The surface this nanobody covered ran along a β-strand near the target's N-terminus and across the two helices that follow it, mixing exposed backbone, hydrophobic side chains and charged patches. The target was a type II toxin-antitoxin system RelE/ParE family toxin from Rothia nasimurium.

Target sequence: MSASSWSLIYDKDCIKALKKLDKPTRRRIMDALDWLASSPTPQAHCKALTGEFTGLWRYRIGNYRVILDLDQGELIIIALNAGHRSKIYR

Starting nanobody: QVQLQESGGGLVQAGGSLRLSCAASGTDKIIPRMGWYRQAPGKERELVAGILFDGDTKYADSVKGRFTISRDNAKNTVYLQMNSLKPEDTAVYYCAVPRTRMGLEVSDIRYWGQGTQVTVSS

Predicted structure:
Amino acid sequence: MSASSWSLIYDKDCIKALKKLDKPTRRRIMDALDWLASSPTPQAHCKALTGEFTGLWRYRIGNYRVILDLDQGELIIIALNAGHRSKIYR
Amino acid sequence: QVQLQESGGGLVQAGGSLRLSCAASGTDKIIPRMGWYRQAPGKERELVAGILFDGDTKYADSVKGRFTISRDNAKNTVYLQMNSLKPEDTAVYYCAVPRTRMGLEVSDIRYWGQGTQVTVSS
């Protein structure tokens, strides 16, 4: 078994946000998240958030950002929200 | 931990129909892909159908037009409607969740159900 593979699951808010995007953009974001989950250290490709979001992570995909919870104990990436860089922190 | 529970298997005559269900528990998050696999005696486990959270589907050629996969995202439940059943469809059917939505190979599966027997008699 690959010891470094992470599972990827989504919060329903993230799914709602992705469904509002056109299909090519949604697929691009989901492909990038699948790639991230195949990485042995997803944290290396993400920026740790601070302040009231301490403990969460941001993953950049072009003009879009995905907010992540990285559960190292279970090797699970939880995609919490996604949005355009101008809207993701409102 | 995700746990998968299949139901709906049984014995049916050729030409008949069955509907399988699989509920995923242990998470309130949306599982991006869920699928059905089957294993006939003496054969390797093979993909039957898979479905993404947005409804996009993939079917094995041998079941296209006869089987329909669907899902209820709120319940993390996947269904397999099997119509026009043939003796060749006899197998143990497994619900499966891959690590990511791109996982279609047996080696990509992180969680398996315990299986439900489907037997199609002539």

All structures and binding effects described here were computed, and none was measured. Residues are numbered sequentially along each chain, without an antibody numbering scheme.

In the starting model, CDR1 lay along the target's strand around I9 and Y10, CDR2 touched its I15 and M30, and CDR3 reached both the strand and the acidic D31 and D34. Each candidate carried one nanobody mutation and was compared with the reference, the best design up to that point.

## Candidate 1: D54N

D54N, in CDR2, came out behind the starting design in the prediction. The aspartate had no steady target contact, and the asparagine variant could not be placed with confidence, so contacts did not explain the result. Removing a negative charge near a basic surface may have mattered.

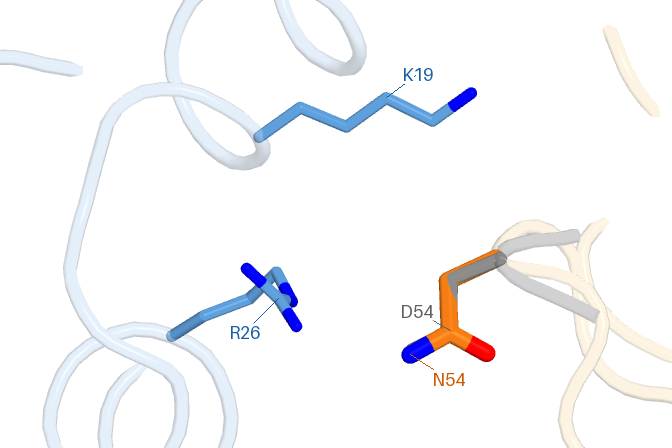
D54N laid onto the earlier pose near target K19 and R26, with the old side chain gray, the new one orange and target residues blue. Dashes in these pictures mark polar contacts in a single prediction; some don't hold up in repeat predictions, and the text doesn't count them.

## Candidate 2: I31F

I31F, in CDR1, was predicted to strengthen binding greatly and became the reference. Isoleucine had made no lasting contact, whereas phenylalanine packed against the target's I9, which the nanobody's P32 stopped touching. The larger ring probably reached a hydrophobic surface that isoleucine could not. Elsewhere, the nanobody's R110 gained a salt bridge with target E74, while its R101 came close to the like-charged target R27.

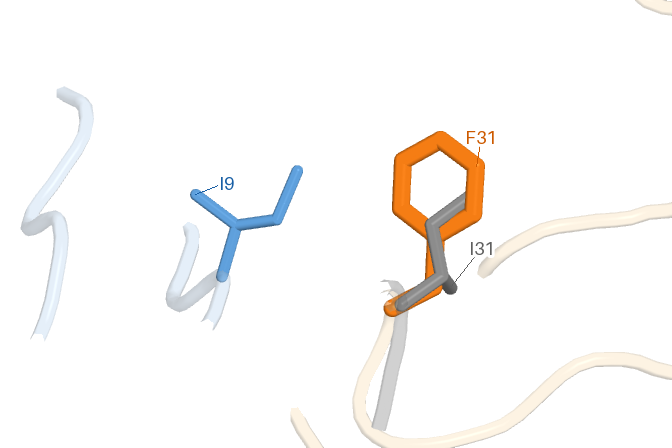
I31F beside the target's I9.

## Candidate 3: F31L

With F31L, the design fell far behind in the prediction. The ring had rested on the target's I9, and leucine in its place yielded no reliable pose. Hydrophobicity alone was apparently not enough here.

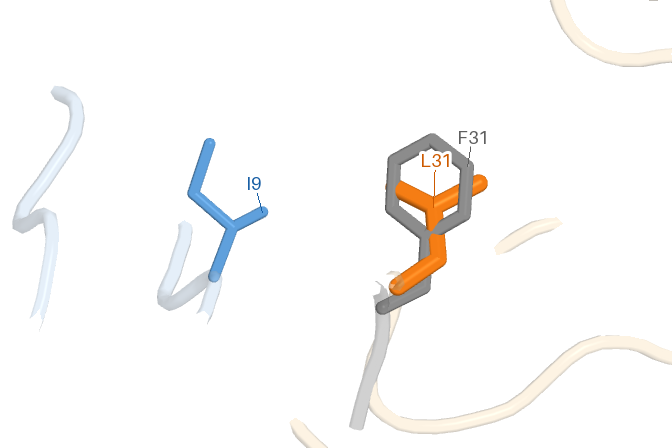
F31L with the target's I9.

## Candidate 4: R110H

The CDR3 mutation R110H was predicted to weaken binding. Histidine kept a hydrogen bond to the target's S7, but lost arginine's packing on I76 and its salt bridge and hydrogen bond to E74. Shorter and mostly neutral, it was probably a poor partner for that glutamate, and new CDR2 contacts did not compensate.

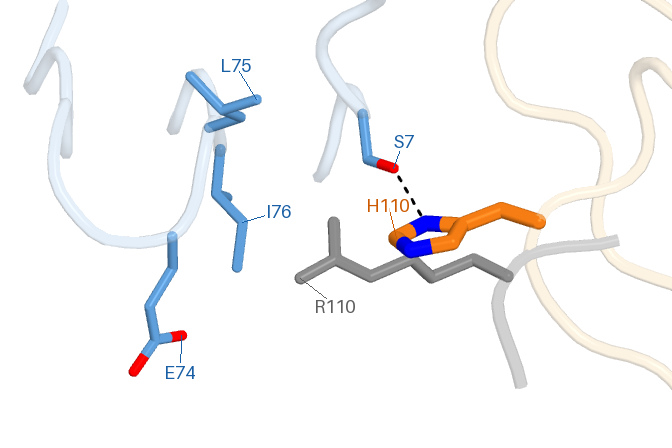
R110H among target residues S7, E74, L75 and I76.

## Candidate 5: T27N

T27N, in CDR1, came out behind in the prediction. Threonine had grazed the target's I9, and asparagine only brushed K12. The likelier cost lay elsewhere: although the nanobody's D28 gained a backbone hydrogen bond with target K12, its K29 lost packing on target Y10 and D11, and its D56 lost a salt bridge with target R27.

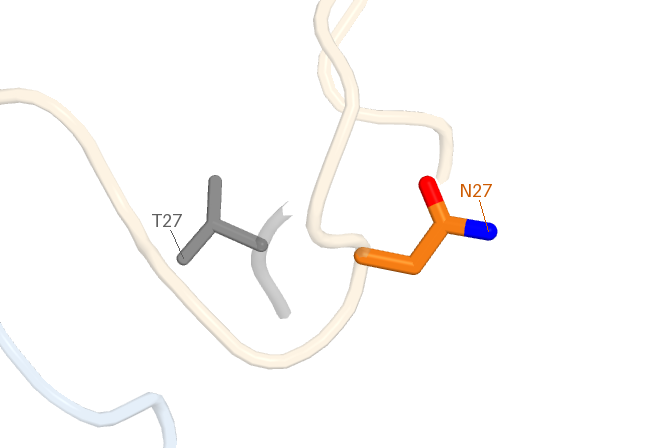
T27N, with the old binder laid onto the new pose and no target residue close enough to draw.

## Candidate 6: R99L

R99L, in CDR3, left predicted binding about the same, and the reference stood. Arginine had packed on the target's S5 and S7 and shared a backbone hydrogen bond with L8, while leucine only skimmed S5 and W6. Gains may have balanced losses, as the nanobody's F53 added helix contacts and its R33 replaced R101 in a salt bridge with target D34.

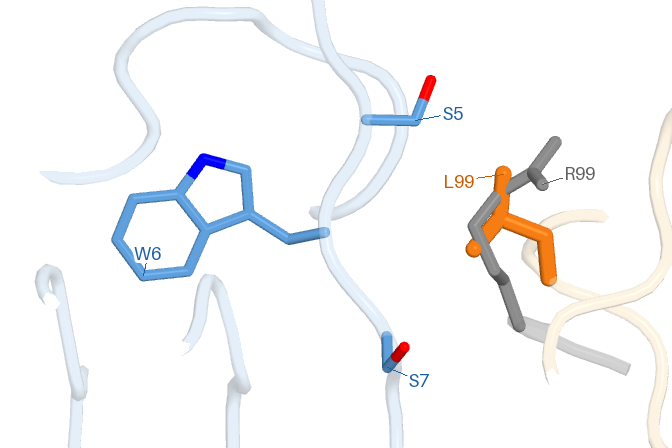
R99L near the target's S5, W6 and S7.

## Candidate 7: F31D

F31D was predicted to weaken binding sharply. Where phenylalanine had covered the target's I9, aspartate left the complex without a dependable pose. A short, charged side chain offers little to a hydrophobic neighbor and is costly to strip of water.

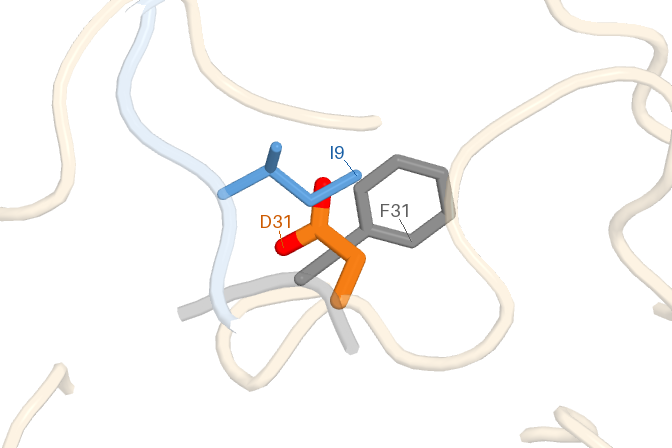
F31D laid onto the earlier pose beside the target's I9.

## Candidate 8: P32L

The prediction put P32L, in CDR1, far behind the reference. Proline had packed on the target's L8 and Y10, and no trustworthy pose emerged with leucine. Proline restricts the backbone, so it may have held the loop in shape against the strand, or leucine may simply have been too bulky.

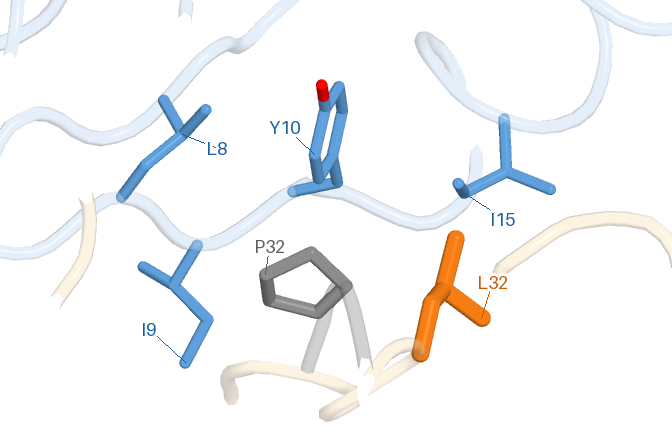
P32L laid onto the earlier pose with target L8, I9, Y10 and I15.

## Candidate 9: D54W

D54W brought a large predicted weakening of binding. In this reference, unlike the starting design, the aspartate formed salt bridges with the target's R26 and R27. The tryptophan variant's pose was uncertain. Both replacements for D54 removed the charge and fell behind, suggesting that this basic patch favored an acidic partner.

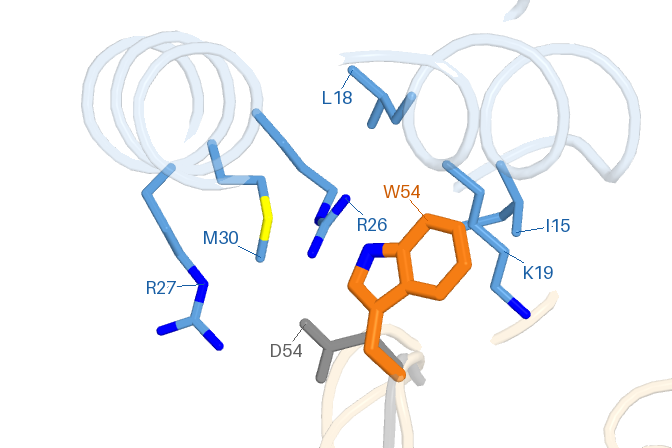
D54W laid onto the earlier pose near target I15, L18, K19, R26, R27 and M30.

## Candidate 10: M102K

M102K, in CDR3, came out ahead in the prediction and joined F31 in the new reference. Methionine had only packed on the target's D34. Lysine kept that contact and added a salt bridge with D31, so a similarly long side chain with a positive tip seemed to suit this acidic stretch of helix.

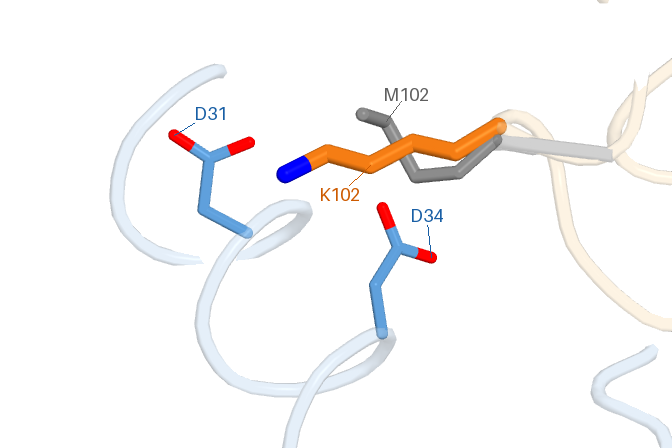
M102K with the target's D31 and D34.

## Candidate 11: R101Y

Next door, R101Y was predicted to strengthen binding by a wide margin and was carried forward with F31 and K102. Arginine had formed salt bridges with the target's D31 and D34 and packed on M30 and D34, but it also sat near the positive R27. Tyrosine packed on R27, M30, D31 and D34, hydrogen-bonded to D31, and bonded to D34 through its own backbone.

Relieving the repulsion while covering more helix probably outweighed the lost salt bridges. The nanobody's F53 also gained packing on target L18, K19 and R26, though a few contacts with the strand disappeared.

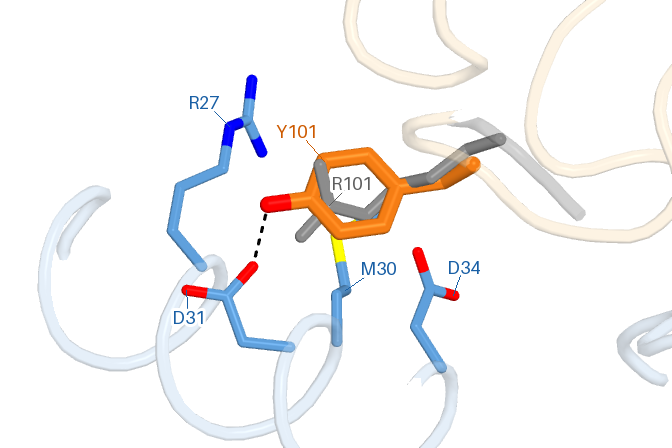
R101Y with target residues R27, M30, D31 and D34.

## Candidate 12: R99L

Made again on the updated reference, R99L came out behind in the prediction. Leucine kept the backbone hydrogen bond with the target's L8 and the packing on S7, but no longer touched S5. The nanobody's R110 also lost its hydrogen bond to the backbone of target E74. A mutation that had been neutral earlier thus carried a cost in a different background.

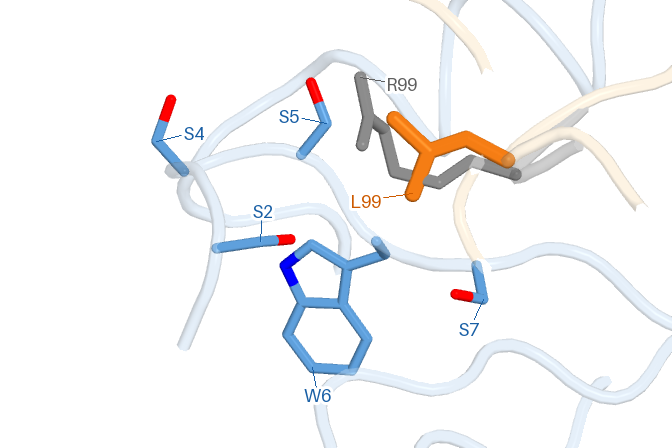
R99L near target S2, S4, S5, W6 and S7.

## Candidate 13: F53T

F53T, in CDR2, was predicted to weaken binding severely. Phenylalanine had nestled among the target's I15, L18, K19, R26 and M30, spanning both helices. Threonine held no steady contact, the pose shifted, and all three CDRs lost contacts. The ring had likely served as an anchor that a small polar residue could not replace.

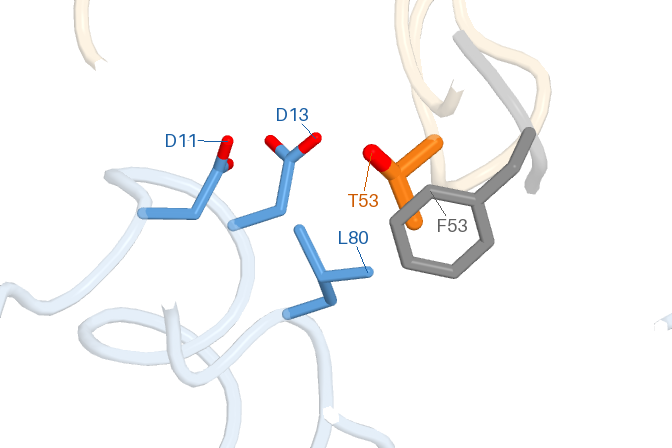
F53T, with the old binder laid onto the new pose, and target D11, D13 and L80.

## Candidate 14: R99Y

R99Y finished level with the reference in the prediction and was not kept. Tyrosine preserved arginine's packing on the target's S5 and S7 and the backbone hydrogen bond with L8, and it also reached M1. A positive charge was apparently unnecessary here.

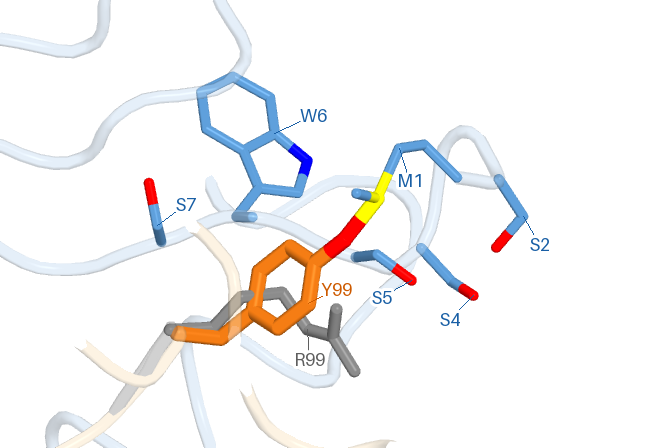
R99Y with target M1, S2, S4, S5, W6 and S7.

## Candidate 15: S107T

Predicted binding was essentially unchanged by S107T, in CDR3, and the reference stayed. Serine had only grazed the target's M1, and threonine made no regular contact, so there was little to lose.

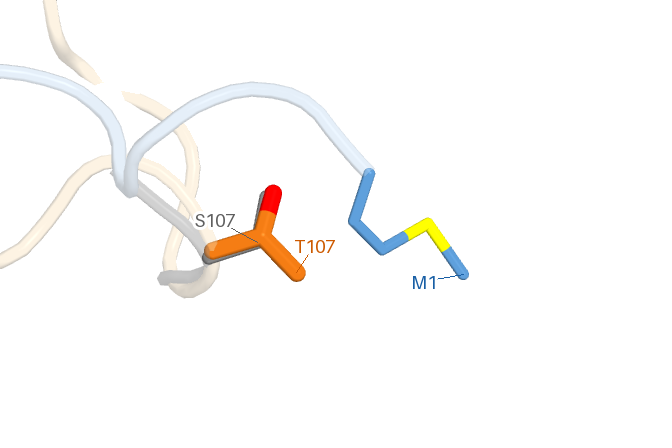
S107T near the target's M1.

## Candidate 16: F31M

F31M came out behind in the prediction. Methionine still packed on the target's I9, and the nanobody's K29 regained contact with target Y10. The long, flexible chain could reach the same partner as phenylalanine, but probably covered it less well than a broad, rigid ring.

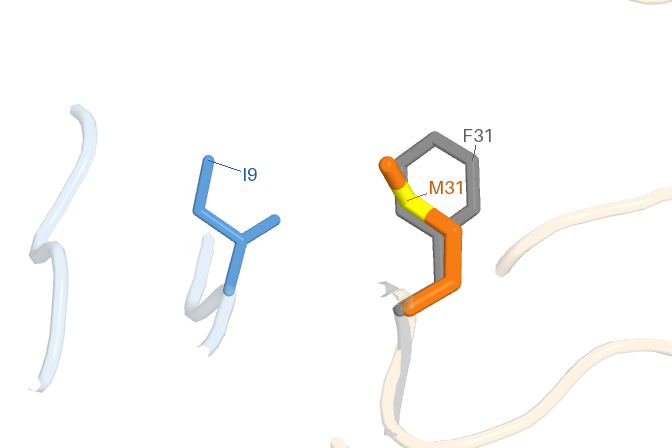
F31M beside the target's I9.

## Candidate 17: R110Y

R110Y was predicted to weaken binding. Tyrosine merely packed on the target's S7, giving up arginine's hydrogen bonds to S7 and the E74 backbone, along with the salt bridge to E74. As with histidine, a ring seemed a poor substitute for a long, positive hydrogen-bond donor.

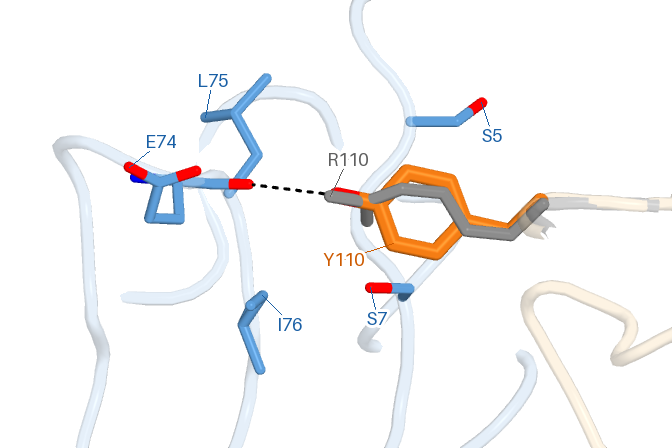
R110Y among target S5, S7, E74, L75 and I76.

## Candidate 18: F53R

F53R trailed far behind in the prediction. The ring had packed between the target's helices, and the arginine variant gave no convincing pose. Size alone apparently did not suffice, as a charge would be unwelcome among target I15, L18 and M30 and could be repelled by K19 and R26.

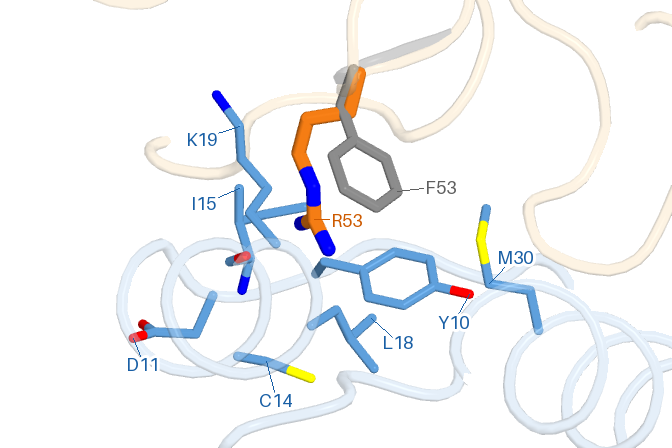
F53R laid onto the earlier pose with target Y10, D11, C14, I15, L18, K19 and M30.

## Candidate 19: S107Q

S107Q made no appreciable difference to predicted binding and was not adopted. Glutamine lost serine's faint touch on the target's M1 and found no steady partner, although the nanobody's R110 gained packing on target S7. Position 107 again looked peripheral.

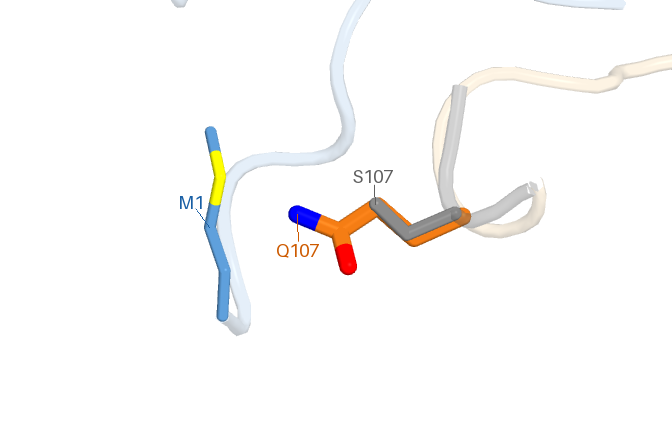
S107Q near the target's M1.

## What the predictions favored

The best design overall was candidate 11, which combined I31F, R101Y and M102K. It came out far ahead of the start in the prediction, with a confidently modelled interface.

Final nanobody: QVQLQESGGGLVQAGGSLRLSCAASGTDKIFPRMGWYRQAPGKERELVAGILFDGDTKYADSVKGRFTISRDNAKNTVYLQMNSLKPEDTAVYYCAVPRTYKGLEVSDIRYWGQGTQVTVSS

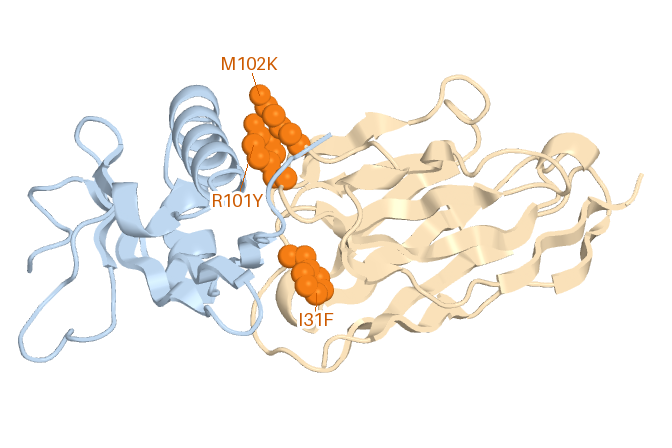
The final complex, with the target pale blue, the nanobody pale orange and side chains that differ from the start as orange spheres.

Along the target's strand, the predictions favored phenylalanine at nanobody position 31 to cover target I9, with proline beside it at 32. The nanobody's I30 and R99 made backbone hydrogen bonds with this strand, and its K29 paired with target D11.

On the helices, they favored phenylalanine at nanobody position 53 against target I15, L18 and M30, and tyrosine at 101, where the target's positive R27 lay close to its negative D31. Charges did best when matched to their surroundings: the nanobody's D54 faced target R26 and R27, its K102 faced D31, and its R110 faced E74. Nanobody position 107 tolerated both polar replacements, while 99 accepted tyrosine but took leucine in only one background.

The changes to avoid, by these predictions, were replacing the rings at nanobody positions 31 and 53 with smaller or charged side chains, giving up the proline at 32, removing the charges at 54 and 110, putting asparagine at 27, and leaving a positive charge at 101 beside the target's R27.